# Editing a nanobody against an archaeal peptidase A2 protein

The starting design is a nanobody of 112 residues, modelled with all three CDR loops against a peptidase A2 domain-containing protein from Archaea. Every structure and outcome here comes from computational prediction, and none is measured.

The target, possibly one domain of the full protein: MIKIPYVSWRGRYCPLVEVQIINQDKIVRTLAYLDTGATYSVFHADFAEELGLDIYSGERKDITVGDGGMIPLYLFELKLIIEQIHIDALIGFSDRLGTGINIIGREGVLDDYMVCFDGKNREVIWHV

The starting nanobody: EVQLVESGGGLVQAGGSLRLSCVASGIKIRLRPMAWYRQPPGNERDWVATIAGDVTDYADSVKGRFTVSRDNAKNTLYLQMNSLEPEDTATYYCWDALDNIWGQGTLVTVSS

The predicted pose of the binder on its target:
């Protein structure tokens, strides 16, 4: 199992993790929030550009955010690396990322693993 | 190697303004989650402001007076501090959340 410490963000300890997203020979490295309340993973649309993707060629889903607003999400099957964990993942891109922080959701990522959020010890425990 | 270098600190009268700069090297700051912290004399380091993508947020004590921004072309993060008060006296630090890298800090002293 892999233990990932929480990060202090805006005065609160949060399960923010470093991720790499790979499309062929293009790689981006960023932070994402592990969010069991999100159906899909959502990354800022500018990362799709860095990966050489045409965002509009992805499968479009309209998703509900925050107080019931809807945003378009464009889905791609991409390789995702979290720590030493290599995932054939479903990754969404949107230009309407409300918190400015990327999100790792359930479909094609979290639901494929036993992921534990240990709030007492402020760490994520990822079982592989 | 990631390096962050703060500048722009100094002595200023209460009610005055300063703009702090944080020049980054070894990374491109575009879209990176970054923050300003401050350490008042004899106290712990406190969160001041964050920027992630184009979204900013502020500690209640500075909201409305401070503004965080960045210039991607200059690879520089800014903190505009207005209506300064003696309680704003601190060493101000720039932080890159992804690599967990801190600058060396720049001292701001606000006199009455």
């Amino acid at each position: 199992m892999i233990k990932i410490p929480y990060v202090s963000w805006r005065g609160r300890y949060c399960p923010l993790v470093e991720v790499q997203i790979i499309n062929q020979d293009k790689i981006v490295r960023t932070l994402a929030y592990l969010d069991t309340g999100a159906t899909y993973s959502v990354f800022h649309a500018d990362f799709a550009e860095e990966l050489g993707l045409d965002i509009y060629s992805g499968e479009r889903k309209d998703i509900t955010v925050g107080d019931g607003g809807m945003i378009p999400l464009y889905l791609f099957e991409l390789k995702l690396i979290i720590e030493q964990i290599h995932i054939d993942a479903l990754i969404g891109f949107s230009d309407r990322l409300g918190t400015g922080i990327n999100i790792i959701g359930r479909e094609g990522v979290l639901d494929d693993y036993m992921v534990c959020f240990d709030g007492k010890n402020r760490e994520v425990i990822w079982h592989v | 190697e990631v390096q962050l270098v703060e500048s722009g600190g100094g002595l200023v009268q209460a009610g005055g303004s300063l703009r702090l700069s944080c020049v980054a090297s070894g990374i491109k700051i575009r879209l990176r989650p970054m923050a300003w912290y401050r350490q008042p004399p004899g106290n712990e380091r406190d969160w001041v402001a964050t920027i992630a993508g184009d979204v900013t947020d502020y500690a209640d004590s500075v909201k409305g007076r401070f503004t965080v921004s960045r210039d991607n072309a200059k690879n520089t993060l800014y903190l505009q501090m207005n209506s300064l008060e003696p309680e704003d006296t601190a060493t101000y630090y720039c932080w890159d959340a992804l690599d967990n890298i801190w600058g060396q800090g720049t001292l701001v002293t606000v006199s009455s």

Numbering runs sequentially along each chain and follows no antibody scheme. The target's W9 is central, surrounded by the nanobody's P33, T50, A52, W95 and A97. CDR1 reaches a target helix carrying D46, F47 and E50, while CDR2 lies against target loops at R10 and T99 to I101. From CDR3, L98 rests on the target's strands and D99 pairs with its R29.

Each round edits the best design so far, called the reference, and is compared with it.

## Around the target's W9, R10 and helix

What happens with T50->R, at a CDR2 threonine that rests against the target's W9 and R10? The edit is predicted to destabilize the complex severely, and no reliable pose emerges. A long, positive side chain probably fits poorly in this space, especially next to another arginine.

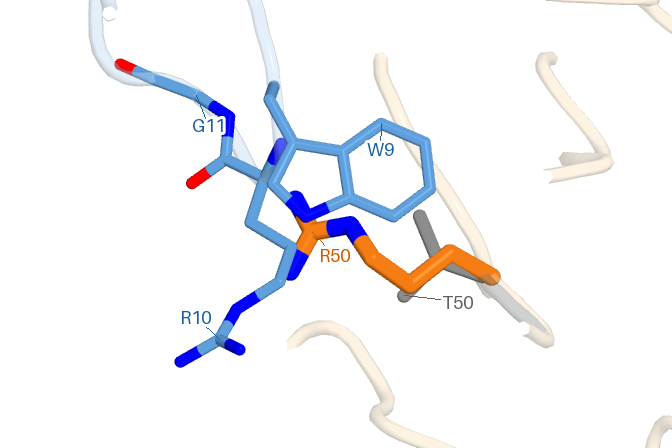
T50->R is laid onto the earlier pose, with the old side chain in gray, the new one in orange and the target's W9, R10 and G11 in blue. These views use one predicted model apiece and draw its polar contacts as dashes; the text goes by what most predictions agree on, which may be fewer bonds.

How about L31->R together with D57->E? The nanobody's L31 touches the target's H44, D46 and F47, and its D57 forms a salt bridge with target R10. The pair is predicted to diminish binding sharply, leaving the nanobody's placement uncertain. Losing the leucine's nonpolar contact with F47 is a plausible cause, but the longer acid at 57 may contribute.

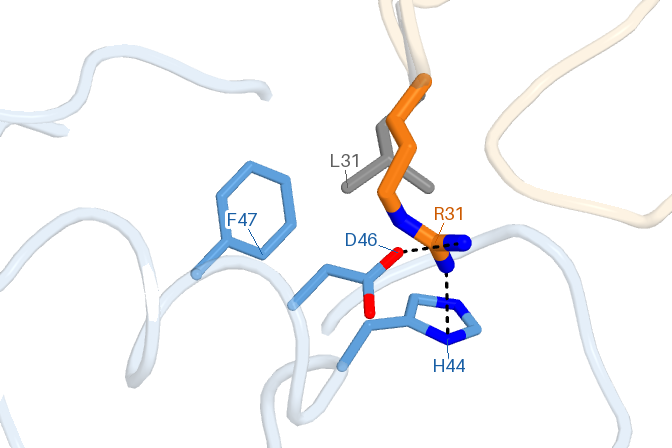
L31->R is shown with the target's H44, D46 and F47.

What does R32->E do, given that this CDR1 arginine sits near the target's equally positive R29? Predicted binding is essentially unchanged, so the starting design remains the reference. E32 touches and hydrogen bonds to target T30, while the nanobody's A97 loses contact with W9. The gains and losses may cancel, or the original repulsion may cost little.

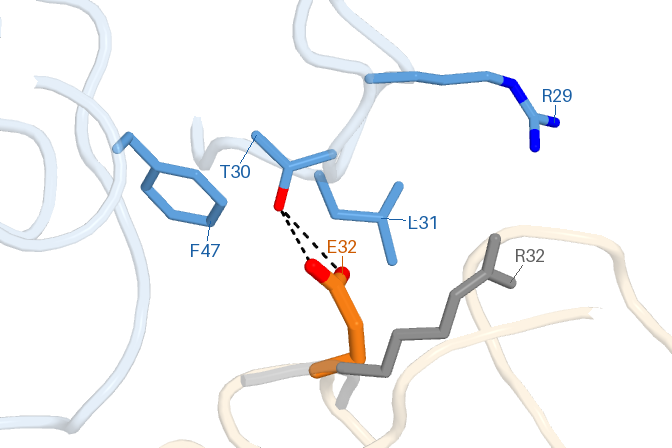
R32->E appears beside the target's R29, T30, L31 and F47.

How does the interface respond to T50->Q with A97->W? Both original residues touch target W9, and T50 also meets R10. Together the edits are predicted to destabilize the complex greatly, and there is no trustworthy pose to inspect. Both add bulk around W9, so crowding is a reasonable guess, though neither can be blamed individually.

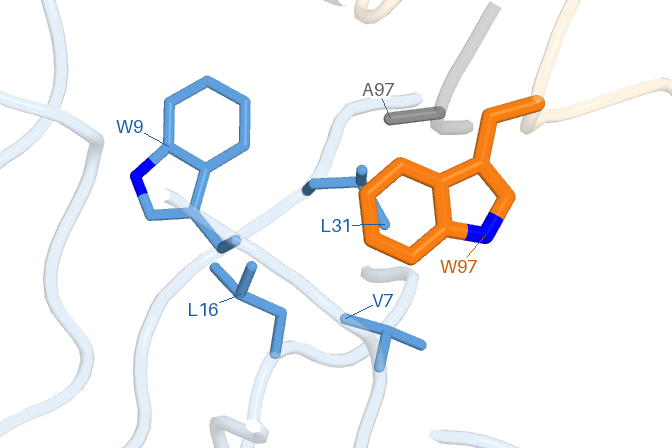
A97->W is shown among the target's V7, W9, L16 and L31.

## CDR2 and the target's loops

What comes of I51->Y plus D57->N, where I51 only grazes target W9 and D57 pairs with target R10? This combination is predicted to boost binding and becomes the reference. Y51 still hardly reaches W9, and N57 stays against R10 with a hydrogen bond in place of the salt bridge.

Elsewhere, the nanobody's K28 and L31 gain contacts with target E50, and its G53 forms a backbone hydrogen bond with target G100. Its L31 leaves target H44, and its A52 leaves G100 and I101. The benefit may come from this broader resettling, which cannot be assigned to either edit.

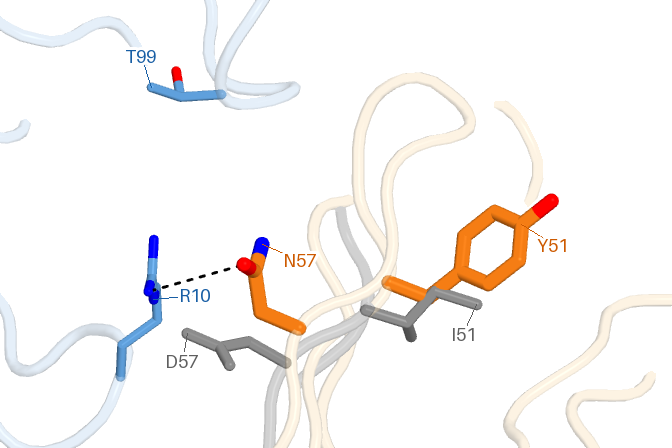
D57->N and I51->Y are drawn with the target's R10 and T99.

What about D54->G, removing a CDR2 side chain that hydrogen bonds to target H44 and sits near the negative D46? The complex is predicted to be about as stable as before, and the reference keeps D54. The glycine makes no lasting target contact, the bond from nanobody G53 to G100 disappears, and nanobody A52 regains I101. Relief from charge repulsion may offset the lost hydrogen bonds.

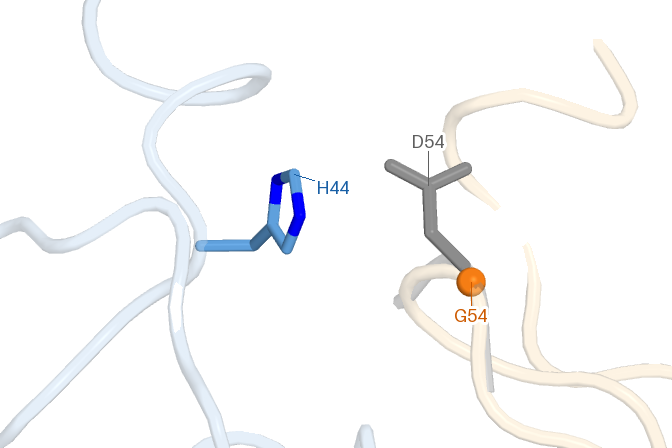
D54->G is shown next to the target's H44.

What if T50->V is combined with N57->D? T50 lies against the target's W9 and R10, and N57 hydrogen bonds to R10. These edits are predicted to stabilize the complex, and both are carried forward alongside Y51. V50 keeps the same neighbours, while D57 restores the salt bridge. Valine is about the size of threonine but has a methyl in place of the hydroxyl, which may suit the tryptophan ring. Either edit, or both, could supply the gain.

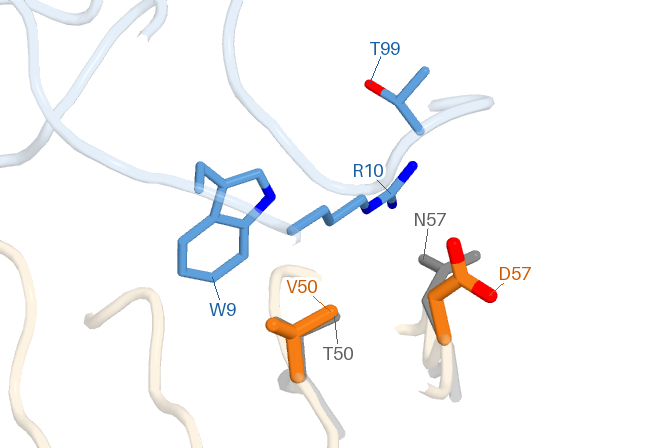
T50->V and N57->D appear with the target's W9, R10 and T99.

## The target's R29, acidic helix and G100 loop

What follows from D99->I, at the CDR3 aspartate that forms a salt bridge with target R29? It is predicted to diminish binding drastically, and the nanobody can no longer be placed with confidence. Isoleucine offers the arginine neither an opposite charge nor a side-chain hydrogen bond, which suggests that this pairing is an important anchor.

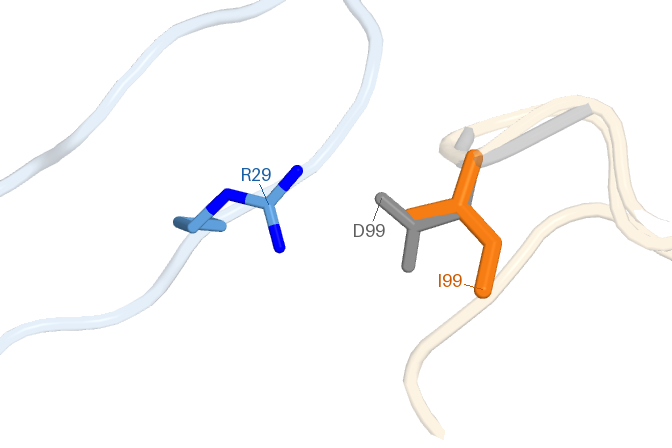
D99->I is laid onto the earlier pose beside the target's R29.

How does L31->M fare, at the CDR1 leucine now nestled against the target's D46, F47 and E50? The swap is predicted to destabilize the complex. Methionine touches the same residues, although the salt bridge from nanobody K28 to E50 is lost. Both side chains are hydrophobic, so shape may matter: branched leucine could sit more snugly on the helix than flexible methionine.

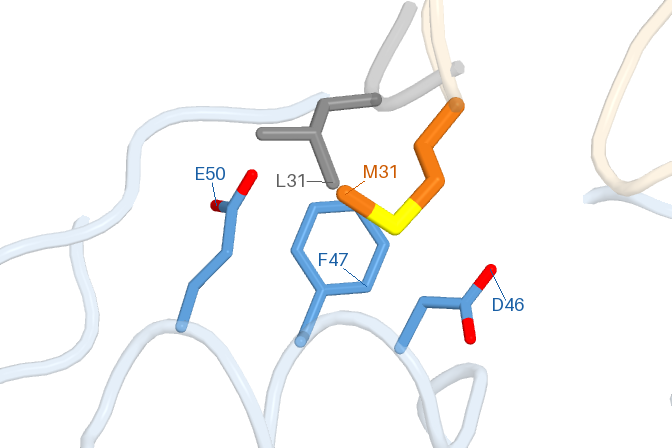
L31->M is shown against the target's D46, F47 and E50.

And A52->N, at a CDR2 alanine that touches target W9? This edit is predicted to diminish binding steeply. N52 gives up W9 and hydrogen bonds to the backbone of target G100, while nanobody G53 loses its own bond there. That bond also vanishes with D54->G at no apparent cost, so the likelier problem is a larger, polar group in a tight space.

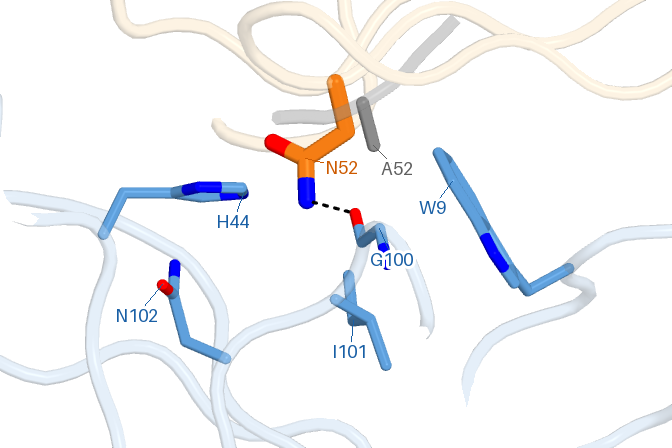
A52->N is drawn among the target's W9, H44, G100, I101 and N102.

Does R30->K change anything? In the reference, this CDR1 arginine lies on target D46 and forms salt bridges with D46, E49 and E50. The edit is predicted to leave binding about level and is not kept. K30 pairs with E49 and E50, and the nanobody's L31 gains a backbone hydrogen bond to target T30. Positive charge seems to matter more here than which residue supplies it.

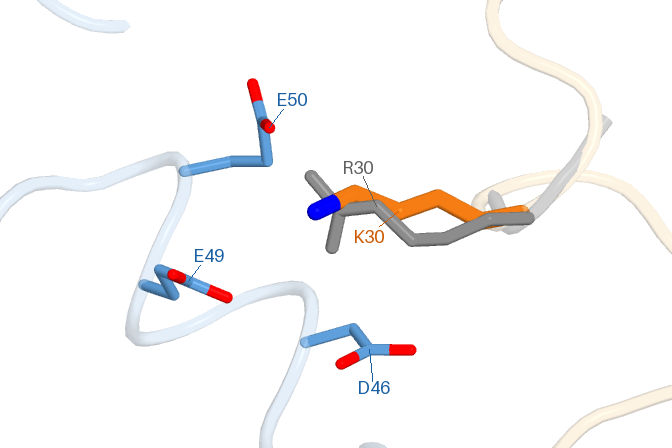
R30->K appears with the target's D46, E49 and E50.

What happens when A52->V replaces the alanine beside target W9? Valine is predicted to destabilize the complex. It touches the target's W9, G100 and I101, but nanobody P33 loses I101 and G53 loses its bond to G100. The extra methyl groups may nudge the target loop away from its other partners, so a residue can gain contacts while the overall fit suffers.

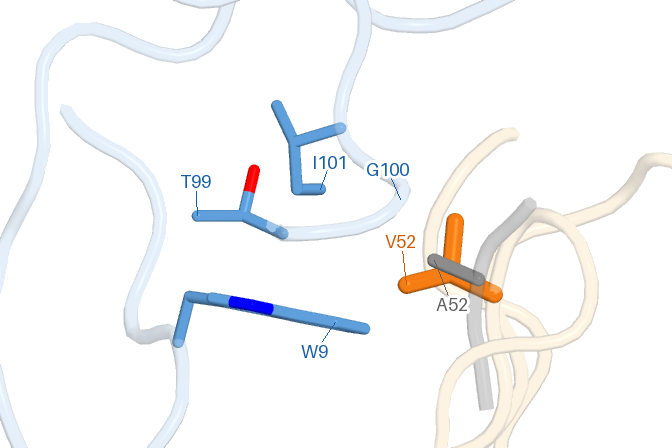
A52->V is shown with the target's W9, T99, G100 and I101.

How do L31->Q and A52->I behave together, with the leucine on the target's D46, F47 and E50 and the alanine on its W9? They are predicted to diminish binding heavily. Q31 hydrogen bonds to D46 and keeps F47 but leaves E50, as does nanobody K28. I52 reaches W9, G100 and I101, with the same neighbouring losses seen for valine. Poorer helix packing and crowding at the loop probably add up, though their shares are unknown.

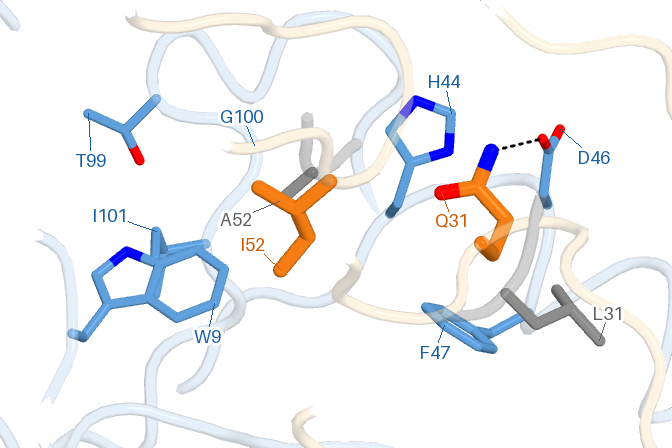
L31->Q and A52->I are drawn with target residues including W9, D46, F47, G100 and I101.

## CDR1 between the target's strands and helix

What is the effect of P33->L, at a proline touching the target's W9, L31 and I101? Leucine is predicted to boost binding, and this design becomes the reference. L33 has the same partners, and the bond from nanobody G53 to target G100 is lost, so the contacts alone do not explain the gain. Leucine may fill the hydrophobic patch better, or removing proline may let the backbone relax.

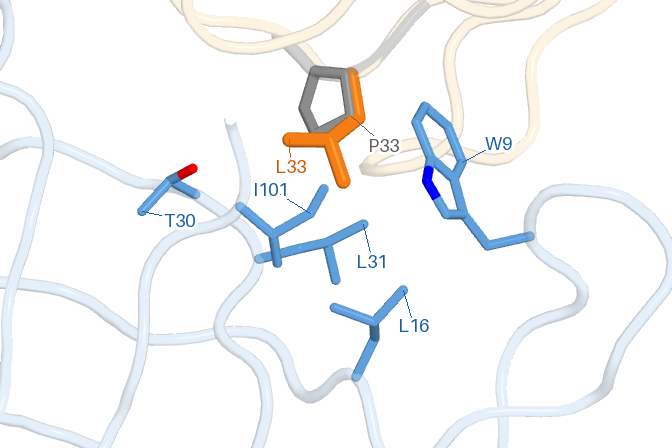
P33->L appears among the target's W9, L16, T30, L31 and I101.

Where do R30->D and L31->M lead? R30 forms salt bridges with the target's D46 and E50, and the nanobody's L31 touches both, along with F47. The pair is predicted to destabilize the complex by a wide margin. D30 finds no stable partner and M31 touches only target H44. The nanobody's K28, L33 and D54 also lose E50, I101 and H44, respectively. Methionine alone was less damaging in an earlier reference, which suggests that the acidic helix repels the new aspartate.

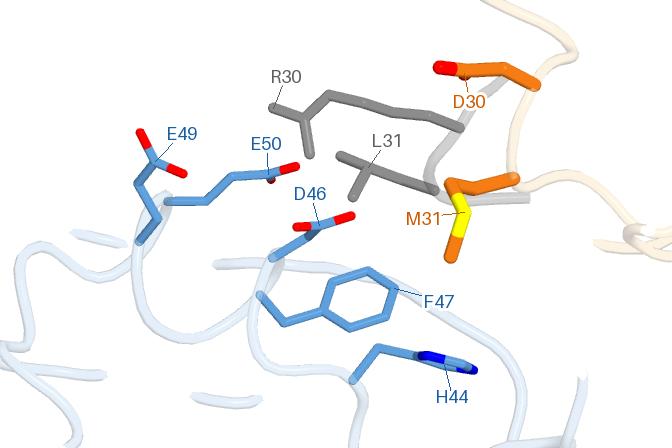
L31->M and R30->D are shown with the target's H44, D46, F47, E49 and E50.

What about L31->M with L33->F, where the first leucine meets the target's helix and the second its W9, L31 and I101? These edits are predicted to diminish binding, so the reference stands. Both new residues keep the old partners, while nanobody D54 moves away from the target's H44 and D46. Because L31->M is already unfavorable alone, this round says little about phenylalanine itself.

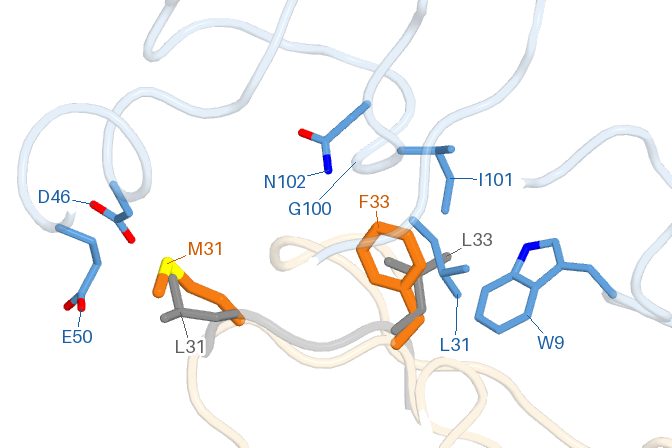
L33->F and L31->M are drawn with target residues including W9, L31, D46, E50 and I101.

## The whole interface

The best design overall has this sequence: EVQLVESGGGLVQAGGSLRLSCVASGIKIRLRLMAWYRQPPGNERDWVAVYAGDVTDYADSVKGRFTVSRDNAKNTLYLQMNSLEPEDTATYYCWDALDNIWGQGTLVTVSS

It differs from the start by P33->L, T50->V and I51->Y, with position 57 back at aspartate. Together these edits are predicted to stabilize the complex substantially, and the interface is modelled with confidence.

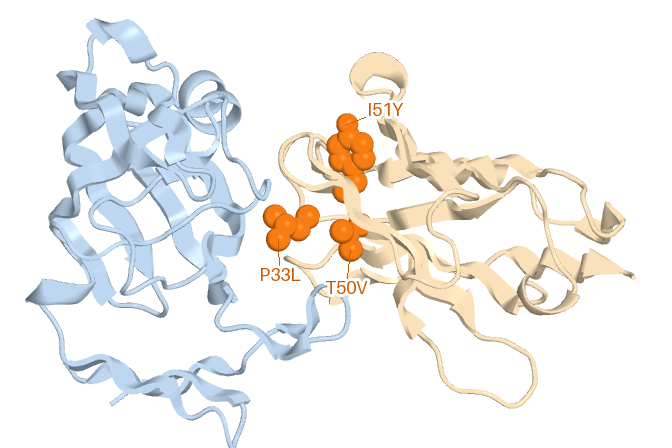
The final complex is shown with the target in pale blue, the nanobody in pale orange and the side chains that differ from the start as orange spheres.

The predictions favor a binder that surrounds the target's W9 with nonpolar side chains of well-matched size: leucine at 33, valine at 50 and alanine at 52. They also favor leucine at binder position 31, against target F47. Tyrosine at 51 belongs to the best design, but its contribution is never isolated. The binder's W47, V55, W95 and L98 provide further packing and remain untested.

Around that core, the predictions favor complementary charges. Binder position 30 suits arginine or lysine, joining K28 against the acidic helix, and position 99 suits aspartate opposite target R29. Aspartate at 57 pairs with target R10, although asparagine also appears in an improved design. Positions 32 and 54 each tolerate the one edit tried.

The binder changes to avoid, on these predictions, are enlarging A52, putting arginine at 50, replacing L31 even with methionine, and trading D99 for a hydrophobic residue. An acid at 30, glutamine at 50 and tryptophan at 97 also look risky, though each is seen only alongside another edit.